The target is Group-specific protein from Bacillales: MLTINLDEKQIEKMFLDELKKRLEQLERRHTFWDMKELCRQTCMSENNIKEKFFYDPRFPKYKIGGKWYFPAKECEEFLLTWIKEQPRN

The starting nanobody, numbered sequentially along its chain, was: DVQLVESGGGVVQPGGSLRLSCVASGYSISEFNIGWYRQAPGKEREKVAHIAWFGFPDYADSAKGRFTISRDESKNTVYLQMNSLRPEDTAAYYCRALYRFSPDEYWGQGTLVTVSS

Backbone model:
């Protein structure tokens, strides 16, 4: 039998913070990425991305107002295809 | 919440090999960028290897050519195969997972690797 001595407001805040965090994660899955987010998603530097796949004609990218945007789902599909084509070490 | 459990550490002679495992629970490893870090006594924690959610690996200079990171999605596990081990590889090795869809990061408890001269 578990006994917990936490303030009810502390428990509620912890739950609501976690729920908000999870909802924000779901919203990110259905948006465009900017270059910073692309780097975060791939764990690659901007230079590495440009060297490897940025200029691949299949890589979905759009320049709007001088800034690059990447549709998240199409980028995921591209990356999963692209990785299969890379040399294995 | 995500839990990471490392295993596979131990004591080996120079030139030996070890395979570290990081078993994840809570989420699929396909939703994370996962890497290995190490910390020797009195030193800062440093990156060893990383594998992106889509399978692209990256290595620190000290690991290139000797260590291989890989993953098995069916077992929800990331591996670090360490070959040609040296005394300077002696450290606690930690698994780090970076969630794709938030700035959240998770750490395992670590597994100790000792390479005796």
């Amino acid at each position: 039998m578990l006994t917990i001595n936490l303030d009810e407001k502390q428990i509620e805040k912890m739950f609501l913070d976690e729920l908000k965090k999870r909802l924000e994660q779901l919203e990110r899955r259905h948006t465009f990425w900017d270059m910073k987010e692309l780097c975060r998603q791939t764990c690659m530097s901007e230079n590495n991305i440009k060297e490897k796949f940025f200029y691949d004609p299949r890589f979905p990218k759009y320049k709007i107002g001088g800034k690059w945007y990447f549709p998240a789902k199409e980028c995921e599909e591209f990356l999963l295809t692209w990785i299969k084509e890379q040399p294995r070490n | 919440d995500v839990q990471l459990v490392e295993s596979g550490g131990g004591v080996v002679q120079p030139g030996g090999s070890l395979r570290l495992s990081c078993v994840a629970s809570g989420y699929s490893i396909s939703e994370f960028n996962i890497g290995w870090y190490r910390q020797a006594p009195g030193k800062e924690r440093e990156k060893v290897a990383h594998i992106a959610w889509f399978g692209f690996p990256d290595y620190a200079d000290s690991a290139k050519g000797r260590f291989t990171i890989s993953r098995d999605e069916s077992k929800n596990t990331v591996y670090l195969q360490m070959n040609s081990l040296r005394p300077e590889d002696t450290a606690a090795y930690y698994c780090r997972a970076l969630y794709r869809f938030s700035p959240d990061e998770y750490w395992g408890q670590g597994t100790l690797v000792t390479v005796s001269s």

All structures and binding effects described here were predicted by computer, and none was measured.

## Mutant 1: R100->Y

R100, in the binder's CDR3, hydrogen-bonded through its backbone to target R40 and Q41, while its side chain bonded to Q41 and formed a salt bridge with target E76. With R100->Y, the design underperformed the start by a wide margin in silico. No reliable binding pose emerged. Tyrosine lacks arginine's charge and flexible reach, so it probably could not replace those side-chain bonds.

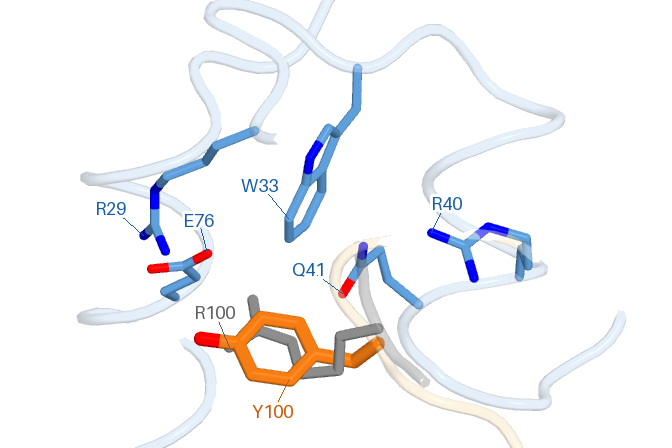
R100->Y is shown near target R40, Q41 and E76, with the old side chain in gray, the new one in orange and target residues in blue. Dashes in these pictures mark polar contacts in a single prediction; the text follows the consensus of the predictions, so the two can differ.

## Mutant 2: R100->H

R100->H put a small polar ring in place of the same arginine, the partner of target R40, Q41 and E76. This mutant underperformed the start in silico. Histidine kept the backbone bonds and hydrogen-bonded to Q41 and E76, and binder W53 gained a bond to Q41. The salt bridge was gone, however, suggesting that a mostly neutral ring only partly substitutes for a positive charge.

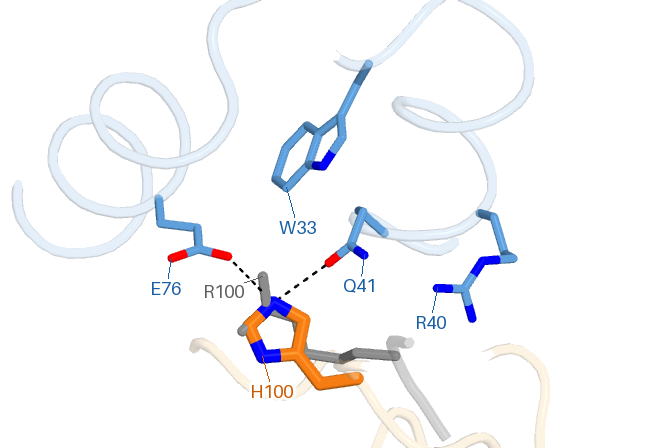
R100->H is shown with target W33, R40, Q41 and E76.

## Mutant 3: Y27->N + F56->W

Binder Y27, in CDR1, leaned on target R22 and hydrogen-bonded to it, while F56, in CDR2, rested against target M44, W82 and I83. In silico, Y27->N + F56->W outperformed the start and became the best design so far. N27 had no lasting contact with the target. W56 kept the phenylalanine's partners and also reached target K52 and Q86. The larger ring plausibly covered more of this greasy patch, although neither swap can be credited alone.

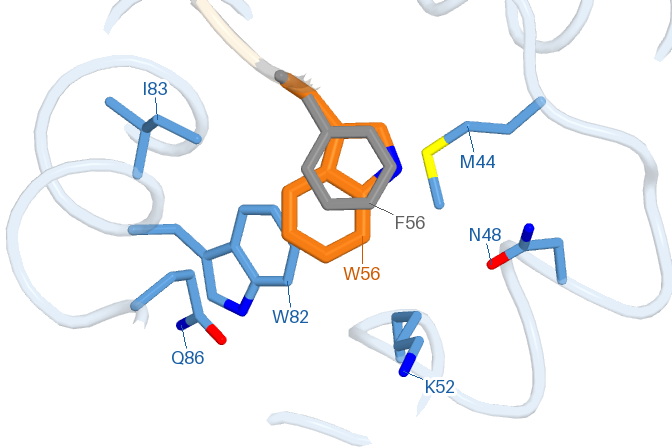
F56->W is shown with target M44, K52, W82, I83 and Q86.

## Mutant 4: Y59->L + F101->Q

Binder Y59, in CDR2, made no regular contact with the target, whereas F101, in CDR3, lay against target R29. Y59->L + F101->Q underperformed the best design so far in silico. L59 also stayed clear, and Q101 only grazed target R28, R29, R40 and E76. Aromatic rings stack well on arginine, so losing the ring may have hurt, but an effect of L59 within the nanobody cannot be excluded.

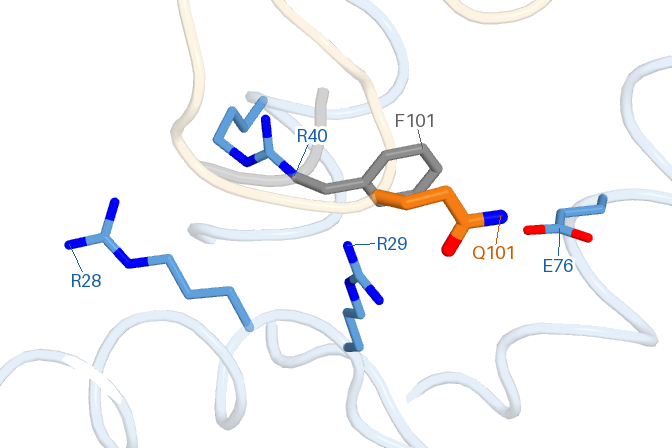
F101->Q is shown with target R28, R29, R40 and E76.

## Mutant 5: F54->L

The binder's F54, in CDR2, nestled among target T42, L79, W82 and I83. F54->L brought heavy underperformance in silico, and the complex could not be modelled with confidence. Leucine is hydrophobic too, so greasiness alone seemed insufficient. This site probably needs the size and flat face of a ring.

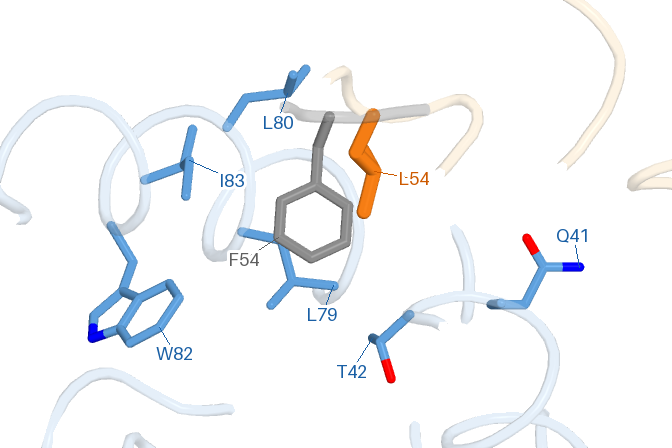
F54->L is shown with target T42, L79, W82 and I83.

## Mutant 6: N33->S

N33, in the binder's CDR1, hydrogen-bonded to the backbone of target R40 and touched C43. The N33->S mutant underperformed in silico. Serine merely brushed target Q41 and C43, and binder R100 lost its side-chain hold on Q41. New bonds from binder W53 to Q41 and from binder S102 to R40 did not compensate. Serine was probably too short to reach the target's backbone.

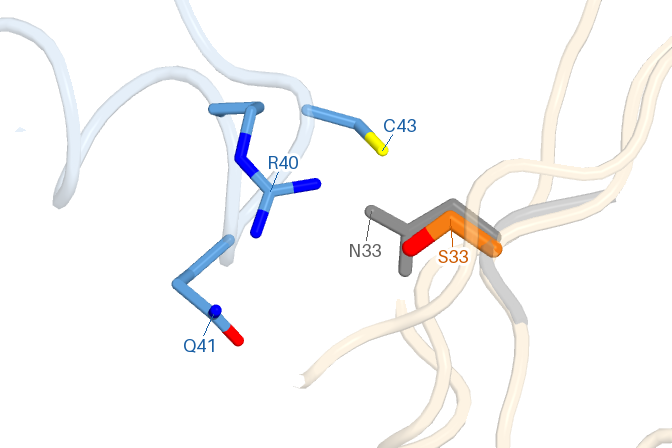
N33->S is shown with target R40, Q41 and C43.

## Mutant 7: R100->K + F101->G

R100->K + F101->G changed neighbouring CDR3 residues, the first engaged with target R40, Q41 and E76 and the second with target R29. Together they underperformed severely in silico, leaving no trustworthy pose. Lysine keeps the charge but lacks arginine's broad hydrogen-bonding head, while glycine removes the ring and loosens the loop. Either swap, or both, could have been responsible.

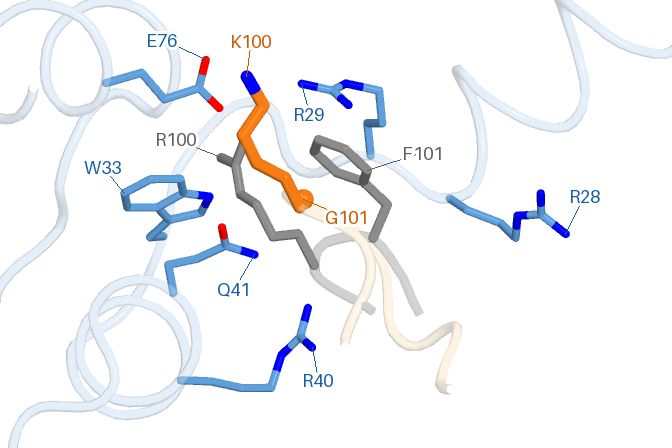
R100->K + F101->G is shown with target R28, R29, R40, Q41 and E76.

## Mutant 8: E105->S

Binder E105, late in CDR3, had no persistent partner on the target. E105->S outperformed the best design so far in silico and was carried forward. Serine had no partner either, so the contacts do not explain the gain. An indirect effect on the loop's shape or charge is possible.

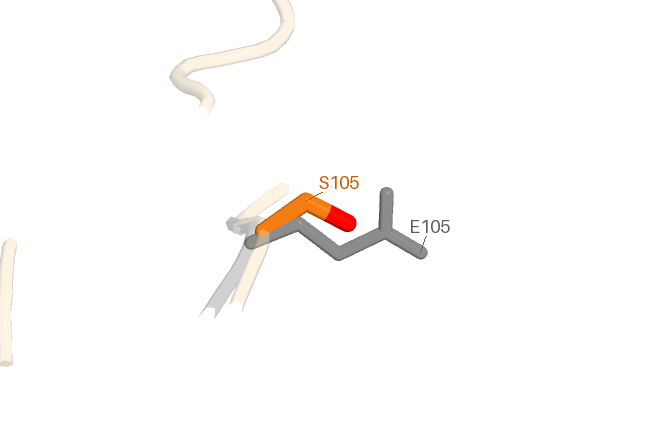
E105->S is shown with the old binder laid onto the new pose, and no target residue is close enough to be drawn.

## Mutant 9: R100->L

R100->L placed a nonpolar side chain where the binder's arginine bonded to target R40, Q41 and E76. In silico it underperformed badly. The backbone bonds to R40 and Q41 survived, but the side-chain bond to Q41 and the salt bridge with E76 vanished. Holding the backbone in place was apparently not enough without a side chain suited to these polar partners.

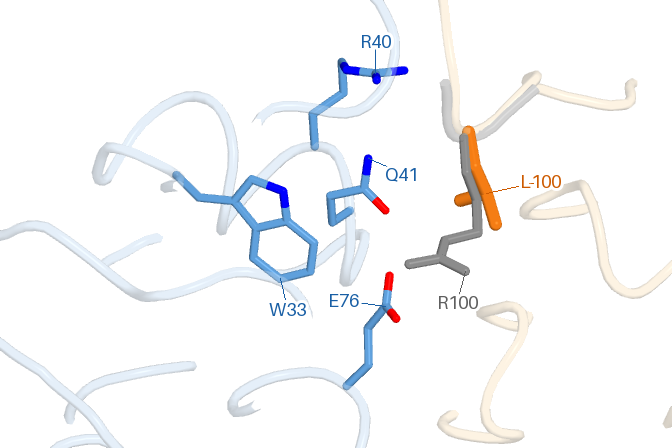
R100->L is shown with target W33, R40, Q41 and E76.

## Mutant 10: Y99->H

Binder Y99, in CDR3, held target R40 through a backbone hydrogen bond. Y99->H roughly matched the best design so far in silico and was not kept. Histidine made the same bond, which likely explains the tolerance, since a main-chain contact need not depend on which ring is attached.

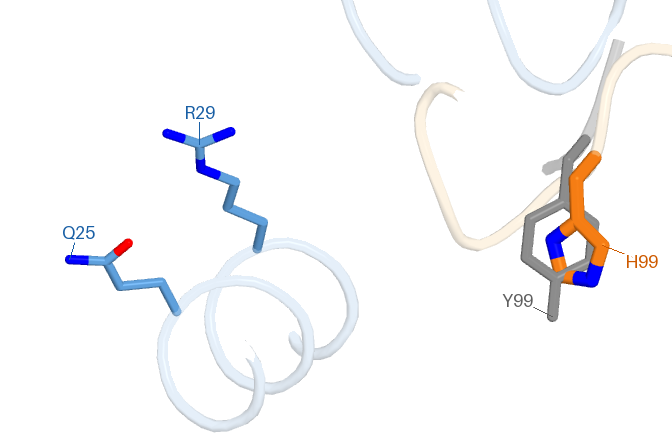
Y99->H is shown with target Q25 and R29.

## Mutant 11: S102->G

S102, in the binder's CDR3, had only faint contact with target Q25, R28 and R40. With S102->G, the mutant outperformed in silico and became the best design so far. Glycine itself just skimmed R28 and R40, but binder F101 now also lay against R28, and binder E31 formed a salt bridge with target R29. Glycine's backbone freedom may have let the loop settle more favorably beside these arginines.

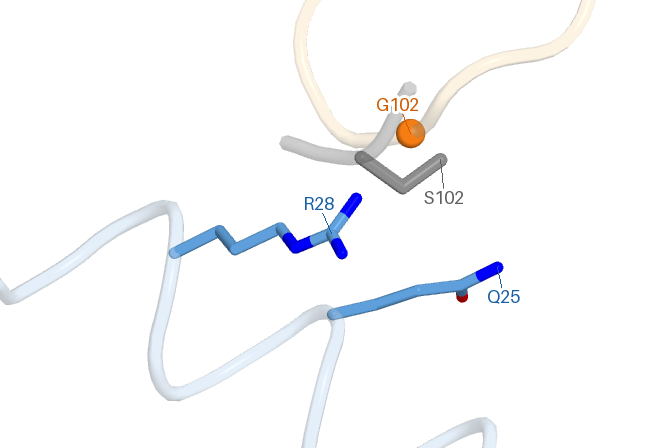
S102->G is shown with target Q25 and R28.

## Mutant 12: A52->D

The small side chain of binder A52, in CDR2, sat against target T42. A52->D underperformed drastically in silico, and no dependable pose was found. Aspartate probably crowded a tight space and buried a charge with no partner to offset the loss of water.

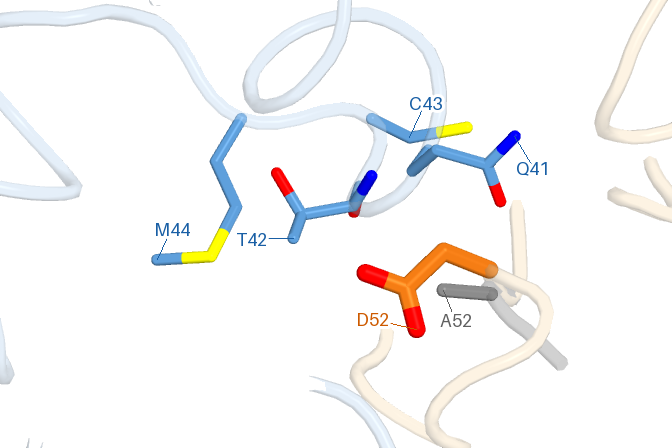
A52->D is shown with the mutant laid onto the earlier design's pose, beside target Q41, T42, C43 and M44.

## Mutant 13: F101->Y + P103->D

In CDR3, binder F101 lay along target R28 and R29, and P103 grazed R28. The combination F101->Y + P103->D underperformed in silico. Yet Y101 kept both arginines, reached target Q25 and hydrogen-bonded to E76, while D103 formed a salt bridge with R28. Binder G102 also gained a backbone bond to target R40, though R100 no longer nestled against target Q41. That loss, or the loss of proline's rigidity, may have outweighed the additions, but the two swaps cannot be separated.

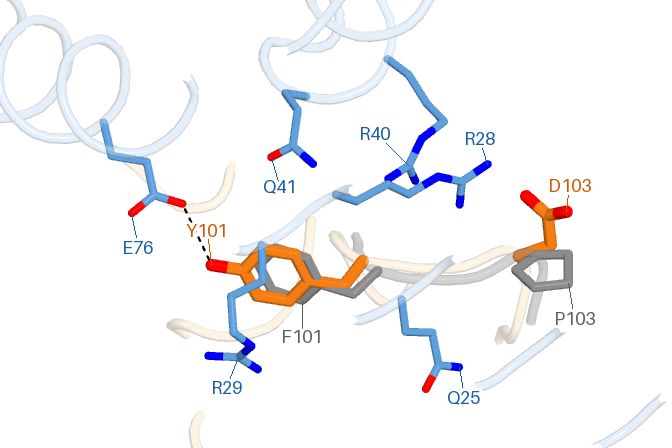
F101->Y + P103->D is shown with target Q25, R28, R29 and E76.

## Mutant 14: P103->W

P103->W, made alone, replaced the binder proline that lightly touched target R28. Its result in silico was underperformance against the best design so far. Tryptophan settled on target R40, and binder F101, G102 and D104 gained contacts with target Q25, R40 and K21, respectively. As with D103, binder R100 lost its snug fit against target Q41. Proline may help shape the loop that presents R100, and extra contacts did not guarantee better predicted binding.

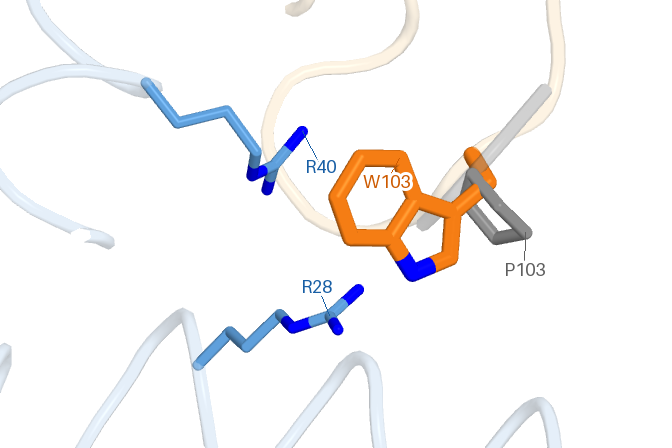
P103->W is shown with target R28 and R40.

## Mutant 15: F54->I

F54->I put a branched side chain in place of the binder ring lying among target T42, L79, W82 and I83. A large underperformance followed in silico. Isoleucine touched only target L79 and L80. Binder W53 gained a bond to target Q41, but binder N33 and R100 each lost a contact with Q41, and F101 came away from target R28. The ring seemingly both fills its site and steadies the other loops' placement.

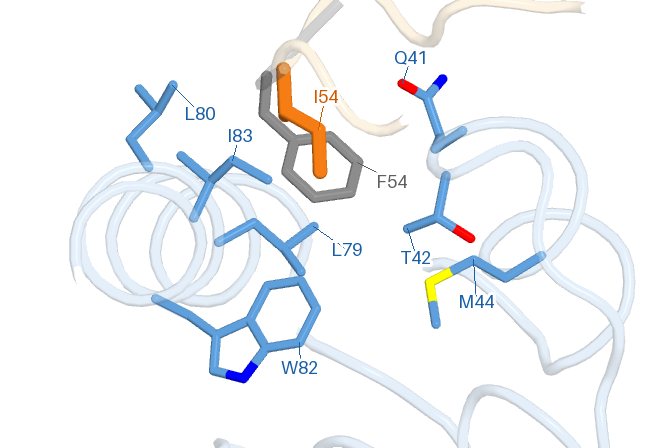
F54->I is shown with target T42, L79, L80, W82 and I83.

## Mutant 16: N27->Y + F101->Y

Binder N27 had no steady partner, while F101 rested on target R28 and R29. N27->Y + F101->Y underperformed the best design so far in silico. The restored Y27 hydrogen-bonded to target R22 again, but Y101 touched only R29, and binder E31 lost its salt bridge with that arginine. Both mutants carrying Y101 fell short, which casts suspicion on the added hydroxyl, although neither tested it alone.

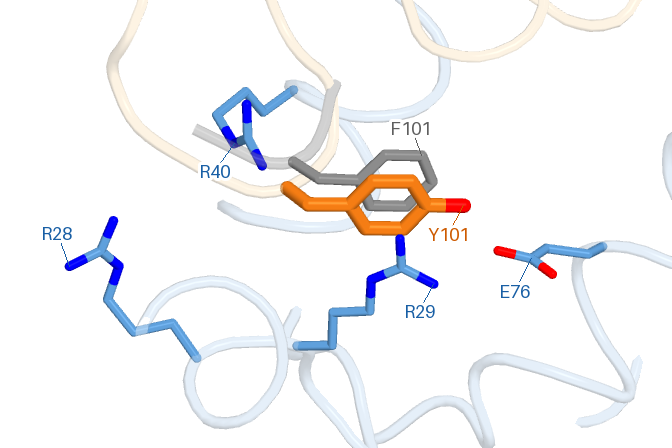
F101->Y is shown with target R28, R29, R40 and E76.

## Mutant 17: F54->L

F54->L was tried again, now in the design carrying S105 and G102, where binder F54 still met target T42, L79, W82 and I83. Once more it underperformed by far in silico, with no credible pose. The gains elsewhere had apparently not relieved the need for the ring.

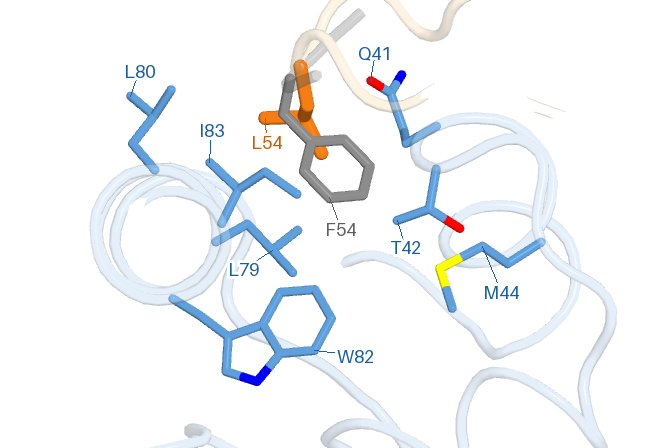
F54->L is shown with target T42, M44, L79, W82 and I83.

## The overall best design

Mutant 11, carrying Y27->N + F56->W + E105->S + S102->G, was the best overall. It far outperformed the start in silico, and its interface was predicted with confidence.

Its sequence was: DVQLVESGGGVVQPGGSLRLSCVASGNSISEFNIGWYRQAPGKEREKVAHIAWFGWPDYADSAKGRFTISRDESKNTVYLQMNSLRPEDTAAYYCRALYRFGPDSYWGQGTLVTVSS

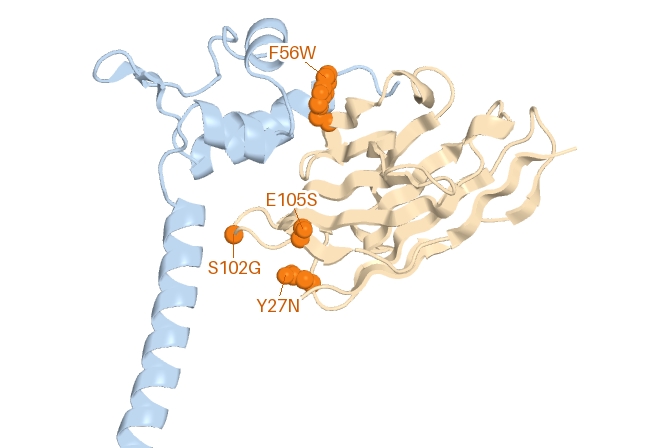
The whole final complex is shown with the target in pale blue, the binder in pale orange and side chains that differ from the start as orange spheres.

## What this target wants from a binder

The predictions favored aromatic CDR2 residues on the target's hydrophobic patch. Binder F54 met T42, L79, W82 and I83, flanked by W53 on L79 and L80 and by W56 on M44, W82 and I83, though W56 was introduced only alongside N27. Small, uncharged A52 suited the spot against target T42.

At the polar centre, the predictions favored arginine at binder position 100 for target Q41 and E76, and asparagine at 33 for the backbone of target R40 and Q41. Binder position 99 contributed through its backbone and accepted either tyrosine or histidine. Beside target R28 and R29, the preferred arrangement was binder F101, flexible G102 and rigid P103, with binder E31 pairing with R29. Serine was preferred to glutamate at binder position 105, for reasons the contacts did not reveal.

The predictions argued against replacing binder R100, putting leucine or isoleucine at 54, placing aspartate at 52, shortening N33, or giving up P103 for extra contacts.